Biochemist: The site on this target is an awkward mix. A greasy patch lies across several helices, and charged residues of both signs surround it, so a binder has to bury oily side chains while matching charges at the edges. The target is an HTH hxlR-type domain-containing protein from Pseudomonadota, and its sequence is: MPVSPIAPLSQMMAEYSDPSQCPVRNVLDQLGDKWSVLIISALAHRPYRFGELKREISDISQRMLTQTLRDLQADGLIERTVFPTTPPSVEYKLSPMGHSFLVPLSAMVDWAFEHFPAIREARQEFAKAA
The starting binder is a minibinder of 85 residues: SDPEADREFEELIEEIKELYRLAQEAEERDPARARELYRQALRIAWFIYVRLRGRLSPENKRRYDEMVEEVMERQHRLRKRLAAQ

The two are predicted to dock like this:
Amino acid sequence: MPVSPIAPLSQMMAEYSDPSQCPVRNVLDQLGDKWSVLIISALAHRPYRFGELKREISDISQRMLTQTLRDLQADGLIERTVFPTTPPSVEYKLSPMGHSFLVPLSAMVDWAFEHFPAIREARQEFAKAA
Amino acid sequence: SDPEADREFEELIEEIKELYRLAQEAEERDPARARELYRQALRIAWFIYVRLRGRLSPENKRRYDEMVEEVMERQHRLRKRLAAQ
């Protein structure tokens, strides 16, 4: 008998009875916002200073960029390096774990471009029925 | 706008246009190749979006948006045609 790739609900409840312990839920909480995706995408090419990121992601606020970088660093997805200059200069780059996320991210980007016209059609049909 | 961003945009949009042309040429003979070429073009479009679009002149933002929409719509039509077979 083939084994389901999805564990029975009772087994999942036993392993993750506290939702805060679910790996998928935790990862989505951090990486489910567009700023995390945009920052990771920008850093895929090279390390960046704060001001460079702000210029390339021009619609992000300074407060949001600061907070998102902090959160990504706290999760180990990016690395922050301080150089001993006057004043000190700071660079951000993807960690090895951050680089590994580019594979699923690229698949999501492909999917989005491929299906967005159909999503728009579905939205239009739903709005007509409402 | 940033003149450097606009110059880099010109190079990248020409790559998108070439991939788009090749994809259109391949649609009948080799639909799988056409789909891959559309995917590659749209990955370049994502690179432009993340790194350049915010710094482009208003004219180049419009050129970008129009090109991406055209490529997405052509890919969509191909996907629908193949699904009907």

Structural biologist: One caution covers everything that follows: the structures and the outcomes alike come from a structure prediction model, and no experiment has tested them. In the starting model, the binder's helix 2 and helix 3 do the work. Trp46 on helix 2 sits among the target's Leu38, Ser41, Val109 and Phe113, and Met72 on helix 3 meets the target's Phe113 and Phe116. Around them, the binder's Arg35 and Arg43 pair with the target's Glu114 and Asp110, while the binder's Glu69 and Glu73 pair with the target's Arg120.

Biochemist: The starting design is the first baseline. Trial 1 is Arg39Glu + Arg55Tyr, both on helix 2. Is complex formation with the target favoured or disfavoured by this pair?

Structural biologist: Strongly disfavoured, by prediction, so the baseline stays. Arg39 lies against the target's Asp110, and the binder's Arg55 lies against the target's own Arg55 and pairs with its Glu56. With both replaced, the model no longer settles on a reliable arrangement. Glu39 would put a negative charge beside Asp110, which probably hurts, but the trial can't separate the two replacements.

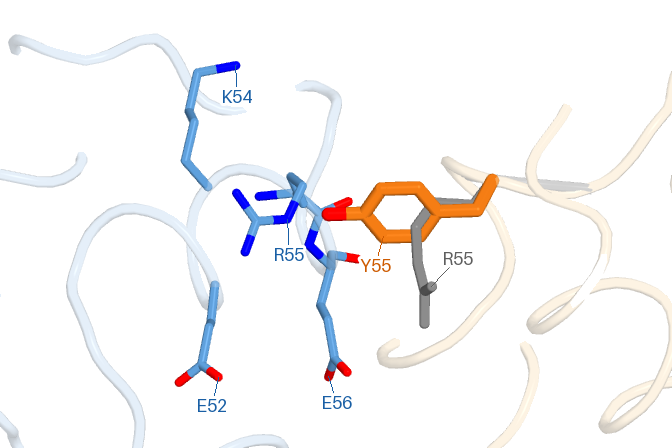
Binder replacement Arg55Tyr, laid onto the earlier design's pose, with the old side chain in gray, the new one in orange and the target's Glu52, Lys54, Arg55 and Glu56 in blue. Throughout, dashed lines are the polar contacts of just the one model drawn; the text counts only contacts that most of the models share.

Biochemist: Trial 2 is Arg55Leu alone. If it went into the binder, would the complex with the target be more or less stable?

Structural biologist: More stable, the model predicts, and Leu55 is carried forward in the new baseline. The binder's Arg55 touched the target's Arg55 and had a salt bridge to Glu56. Leu55 keeps the first contact and gives up the second. A likely reason is that two positive charges no longer face each other, and that this outweighs the lost salt bridge.

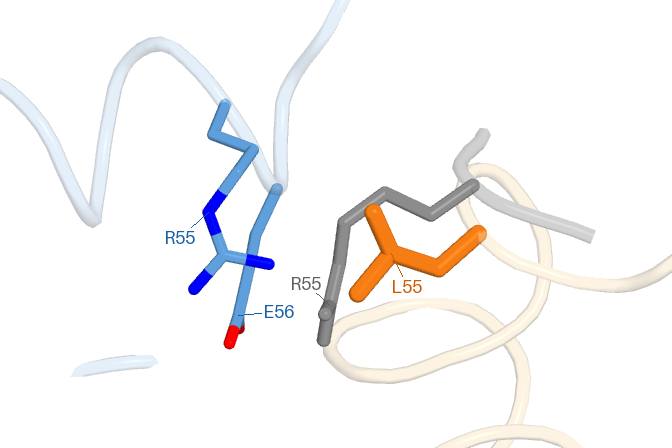
Binder replacement Arg55Leu, with the target's Arg55 and Glu56.

Biochemist: Trial 3 is Arg51Gln + Leu55Thr, again on helix 2. Tell me what the pair does to affinity for the target.

Structural biologist: Lowers it, according to the prediction, and the baseline is kept. Arg51 rests on the target's His45. Gln51 still does, and it adds hydrogen bonds to the backbone of the target's Ala42 and to Tyr48. Thr55 stays against the target's Arg55. So the contacts look richer while the outcome is poorer. One possible reason is that Gln51 lacks the positive charge that suits the target's nearby Glu56, but Thr55 may share the blame.

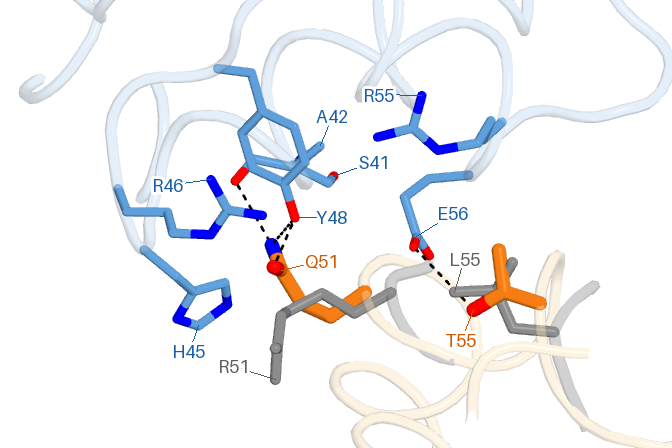
Binder replacements Arg51Gln and Leu55Thr, with the target's Ser41, Ala42, His45, Arg46, Tyr48, Arg55 and Glu56.

Biochemist: Trial 4 is Trp46Gln + Leu55Lys. Is complex formation favoured or disfavoured?

Structural biologist: Disfavoured by a wide margin in the model, so neither is kept. Trp46 fills the oily patch formed by the target's Leu38, Val109 and Phe113, and also hydrogen-bonds to Ser41. In the variant, no dependable placement of the binder remains. Gln46 is smaller and polar, a poor stand-in for a large aromatic ring, and Lys55 returns a positive charge opposite the target's Arg55. Either could contribute.

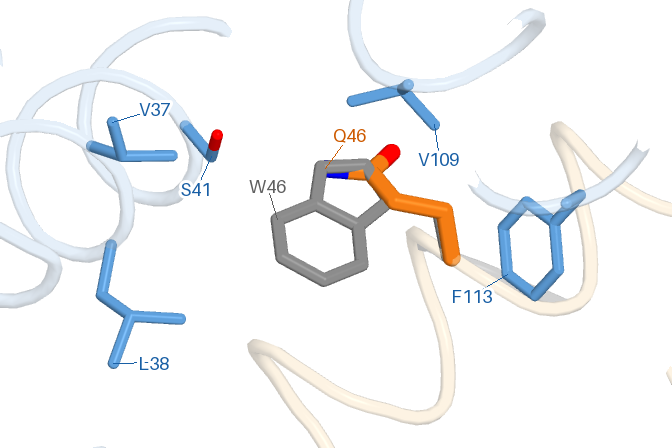
Binder replacement Trp46Gln, laid onto the earlier design's pose, with the target's Val37, Leu38, Ser41, Val109 and Phe113.

Biochemist: Trial 5 is Leu52Tyr, on helix 2. Would the complex be more or less stable with it?

Structural biologist: Less stable, by prediction, and the baseline stands. Neither Leu52 nor Tyr52 makes a lasting contact with the target, so the interface doesn't explain the drop.

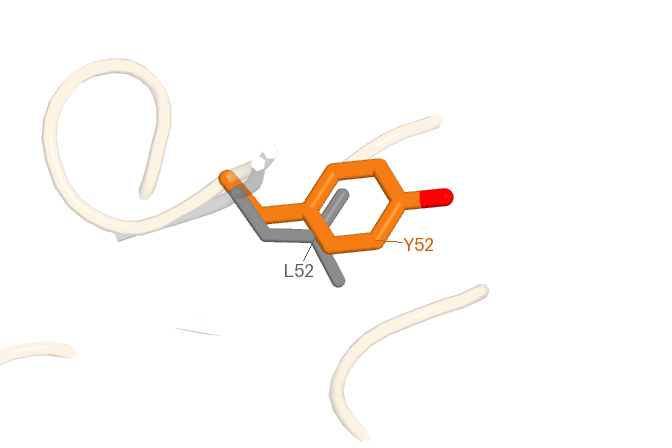
Binder replacement Leu52Tyr, with no target residue close enough to be drawn.

Biochemist: Trial 6 is Leu55Tyr alone. What does it do to affinity for the target?

Structural biologist: It lowers the predicted affinity greatly, and Leu55 stays. Leu55 touches only the target's Arg55. Tyr55 touches both Arg55 and Glu56 and hydrogen-bonds to their backbone. More contacts, then, and a much worse outcome. Tyrosine's bulk may be the problem here, though the contacts don't show why.

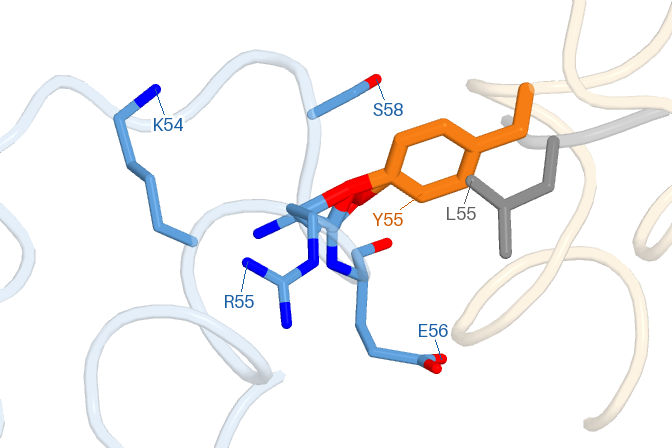
Binder replacement Leu55Tyr, with the target's Lys54, Arg55, Glu56 and Ser58.

Biochemist: Trial 7 is Phe47Tyr on helix 2 + Arg79Leu on helix 3. Is complex formation favoured or disfavoured?

Structural biologist: Neither; predicted formation is about unaffected, and the baseline is unchanged. Tyr47 lies against the target's His45 just as Phe47 did, and Leu79 lies against the target's Glu114 as Arg79 did. Similar contacts fit a similar outcome.

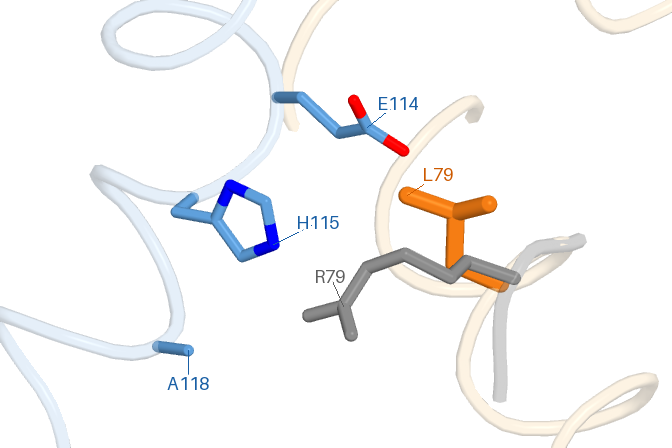
Binder replacement Arg79Leu, with the target's Glu114, His115 and Ala118.

Biochemist: Trial 8 takes Arg51Gln by itself. More stable, or less?

Structural biologist: Less stable, the model says, so Arg51 remains. Gln51 keeps its place on the target's His45 and again gains hydrogen bonds to Tyr48 and the backbone of Ala42. This isolates the replacement from trial 3: Gln51 is unfavourable even with Leu55 in place. The loss of positive charge near the target's Glu56 remains a reasonable inference.

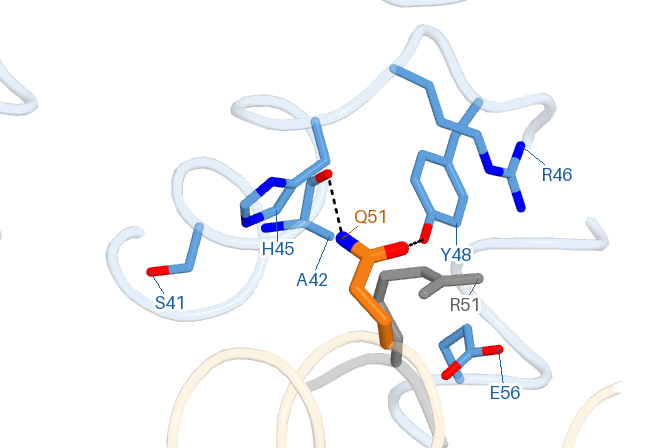
Binder replacement Arg51Gln, with the target's Ser41, Ala42, His45, Arg46, Tyr48 and Glu56.

Biochemist: Trial 9 is Arg51Gln + Glu73Leu, the second on helix 3. Tell me what that does to affinity.

Structural biologist: Lowers it a great deal, by prediction, and the baseline holds. Gln51 makes the same contacts as when alone. Glu73 only grazes the target's Pro117 in the baseline, whereas Leu73 sits firmly on it. Since Gln51 alone does less damage, Leu73 seems to add to the harm. Perhaps that is because it removes a negative charge near the target's Arg120, which Glu73 paired with in the starting model.

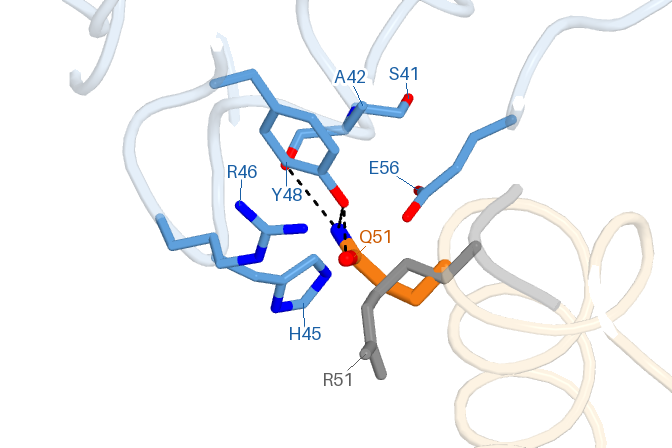
Binder replacement Arg51Gln, with the target's Ser41, Ala42, His45, Arg46, Tyr48 and Glu56.

Biochemist: Trial 10 is Arg79Leu on its own. Is complex formation favoured or disfavoured?

Structural biologist: Neither, in the model's view, and the baseline keeps Arg79. Leu79 still lies along the target's Glu114, and the binder's Met72 now also reaches Pro117. Arg79 had no salt bridge to Glu114 in the baseline, which may be why its charge can go at no clear cost.

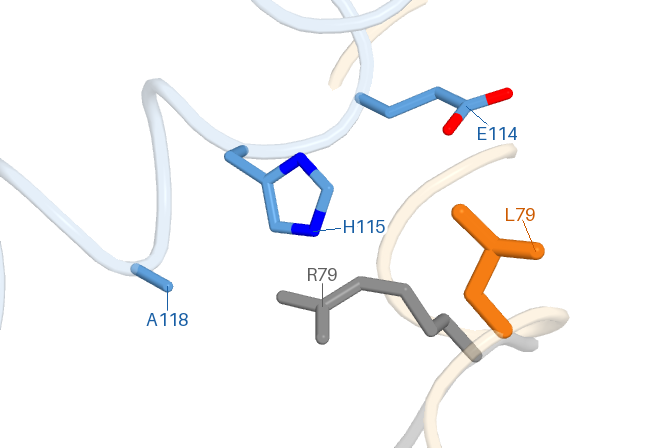
Binder replacement Arg79Leu, with the target's Glu114, His115 and Ala118.

Biochemist: Trial 11 is Arg43Tyr + Trp46Leu, both on helix 2. Would the complex be more or less stable?

Structural biologist: Far less stable, by prediction, so both original residues stay. Arg43 has a salt bridge to the target's Asp110, and Trp46 fills the patch around Leu38, Val109 and Phe113. With the pair replaced, the model can't place the binder convincingly. Tyr43 has no positive charge to offer Asp110, and Leu46 is oily but much smaller than tryptophan. The two effects can't be told apart.

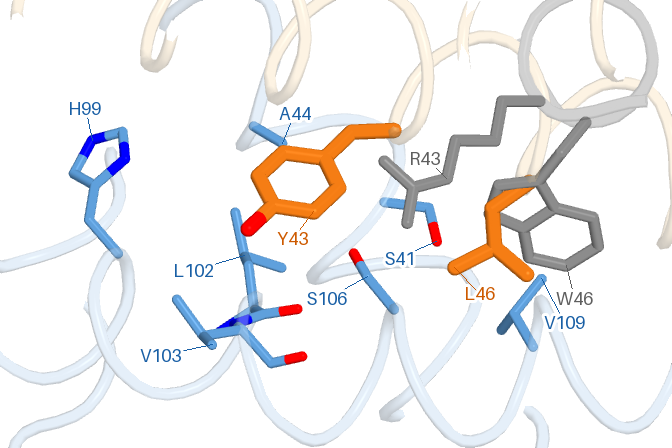
Binder replacements Arg43Tyr and Trp46Leu, with the target's Ser41, Ala44, His99, Leu102, Val103, Ser106 and Val109.

Biochemist: Trial 12 is Phe47Asp + Leu55Thr. What happens to affinity for the target?

Structural biologist: The prediction leaves it about unchanged, and the baseline stays. Phe47 only lies against the target's His45; Asp47 does that and hydrogen-bonds to it as well. Thr55, meanwhile, has little more than a glancing touch on the target's Arg55. A gain at one position may be offsetting a loss at the other, but the trial can't show it.

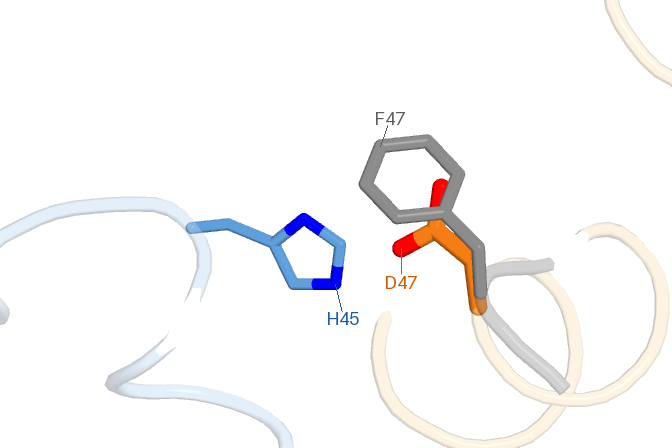
Binder replacement Phe47Asp, with the target's His45.

Biochemist: Trial 13 is Phe47Trp + Leu55Met. Favoured or disfavoured?

Structural biologist: Disfavoured, the model predicts, and neither is adopted. Trp47 stays on the target's His45, and Met55 touches Glu56 as well as Arg55. Nothing is visibly lost, so the contacts leave this result unexplained.

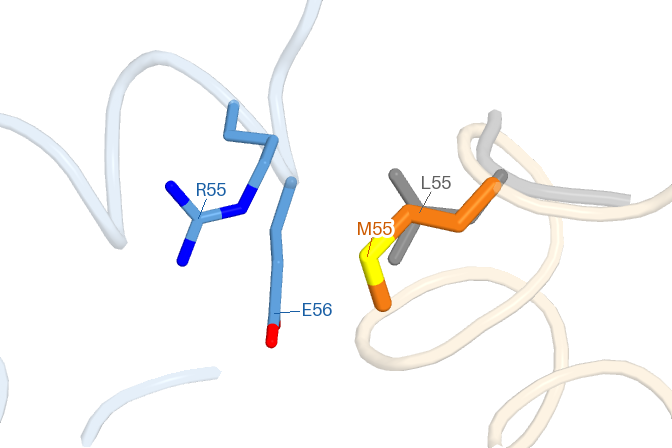
Binder replacement Leu55Met, with the target's Arg55 and Glu56.

Biochemist: Trial 14 is Arg51Met + Arg79Lys. Is the complex more stable with them, or less?

Structural biologist: Less stable, by prediction, and the baseline stands. Met51 leaves the target's His45 for Ala42, Tyr48 and Glu56. Lys79 gains a salt bridge to Glu114 and a hydrogen bond to His115. Met51, like Gln51, lacks a positive charge near Glu56, which may outweigh what Lys79 gains, though the pair was only tried together.

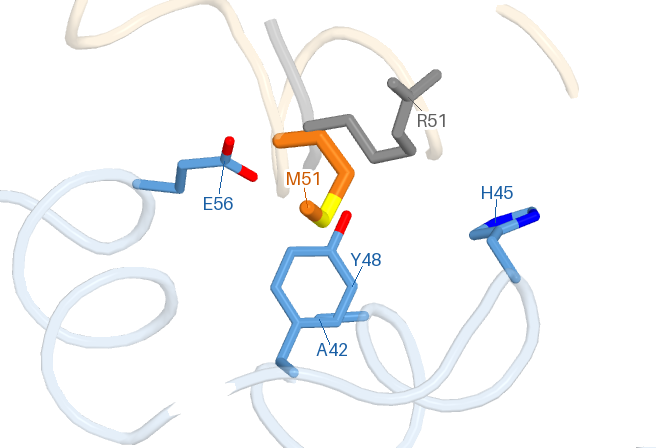
Binder replacement Arg51Met, with the target's Ala42, His45, Tyr48 and Glu56.

Biochemist: Trial 15 is Lys80Tyr, on helix 3. What does it do to affinity?

Structural biologist: Lowers it sharply in the prediction, so Lys80 stays. Lys80 is only just within reach of the target's Glu121, yet with Tyr80 the model loses its grip on how the two proteins fit together. A positive charge near Glu121 is lost, but so slight a contact hardly accounts for so large a drop.

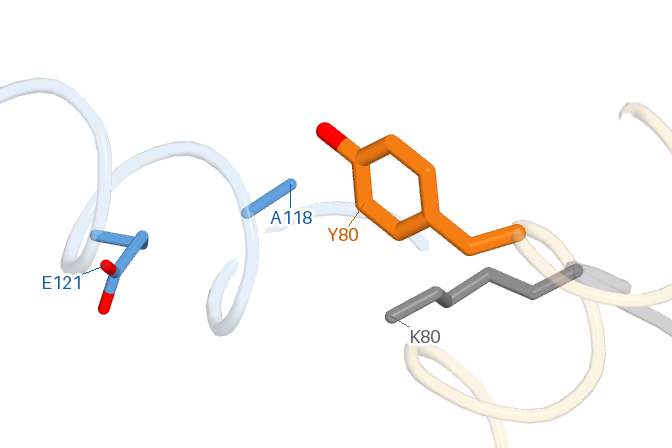
Binder replacement Lys80Tyr, laid near the target's Ala118 and Glu121.

Biochemist: Trial 16 is Arg35His + Tyr49Phe, both on helix 2. Is complex formation favoured or disfavoured?

Structural biologist: Disfavoured, by prediction, and the baseline is kept. Arg35 has a salt bridge to the target's Glu114; His35 merely lies against it. The binder's Arg39 picks up a salt bridge to Glu114, while Arg79 lets go of that residue. Phe49, like Tyr49, scarcely meets the target's Leu38. The weaker charge pairing at position 35 is a plausible cause, but Phe49 isn't ruled out.

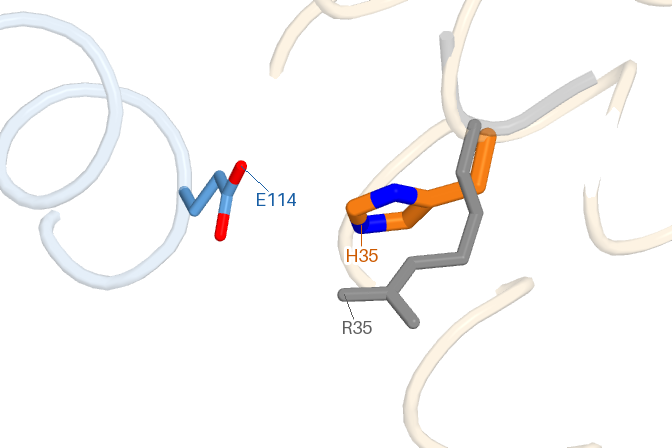
Binder replacement Arg35His, with the target's Glu114.

Biochemist: Trial 17 is Phe47Asp + Arg79Leu. Would the complex be more or less stable?

Structural biologist: More stable, the model predicts, and both replacements enter the baseline beside Leu55. Asp47 lies against the target's His45 and hydrogen-bonds to it. Leu79 stays on Glu114, Arg39 gains a salt bridge to Glu114, and Met72 and Glu73 both meet Pro117. Helix 3's His76 loses a hydrogen bond to Glu121. Leu79 alone made no clear difference, so the gain probably depends on Asp47, alone or in combination; Asp47 was never tried by itself.

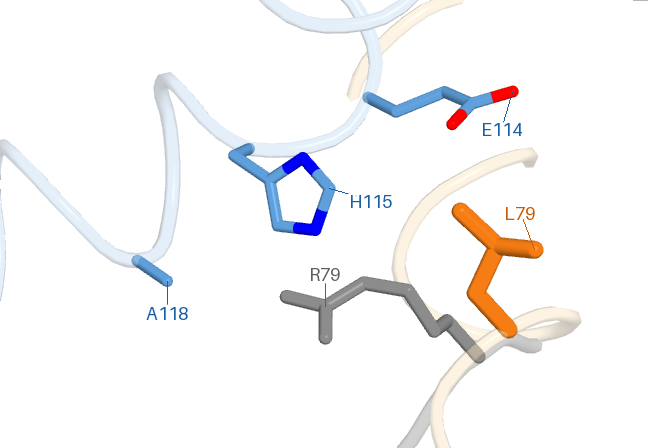
Binder replacement Arg79Leu, with the target's Glu114, His115 and Ala118.

Biochemist: Which design stands as the overall best, then?

Structural biologist: This one, with Arg55Leu, Phe47Asp and Arg79Leu, predicted to be far better than the start: SDPEADREFEELIEEIKELYRLAQEAEERDPARARELYRQALRIAWDIYVRLRGLLSPENKRRYDEMVEEVMERQHRLLKRLAAQ

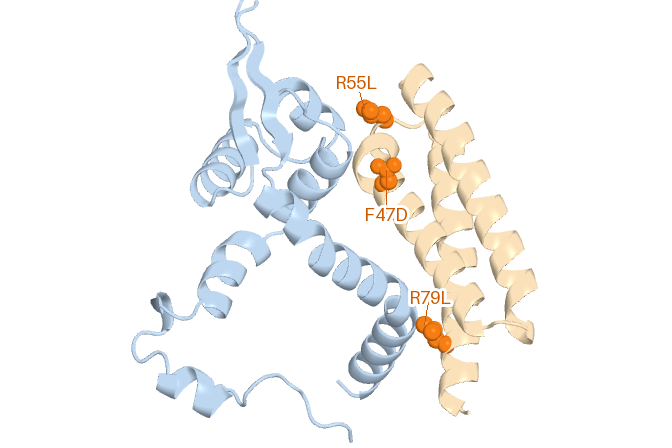
The whole final complex, with the target in pale blue, the binder in pale orange and the side chains that differ from the start as orange spheres.

Biochemist: So what does this target want from a binder?

Structural biologist: The predictions favour a large aromatic at position 46, set in the patch of Leu38, Val109 and Phe113. Both smaller replacements there came with large losses, though always alongside another change. Leu42, Val50 and Met72 add oily contacts, but none was varied.

Around that core, charge matters. Positive residues at 39 and 43 suit the target's Asp110 and Glu114, and negative ones at 69 and 73 suit its Arg120. The support for 39, 43 and 73 comes from paired replacements, and 69 was untested. Arginine at 51 is better supported, since glutamine alone did worse despite its added hydrogen bonds.

Biochemist: And the remaining positions?

Structural biologist: At 55, a modest oily residue is favoured: leucine beat arginine, and tyrosine did much worse. At 47, aspartate looks useful facing His45, though only in combination, while 79 tolerates leucine well. Lys80 and Leu52 are best left alone, even though their contacts don't say why.

What to avoid is a negative charge facing Asp110, a positive one facing the target's Arg55, and a small or polar side chain in place of Trp46. And don't judge a replacement by its number of contacts: Gln51 and Tyr55 both gained some, and both were predicted to bind less well.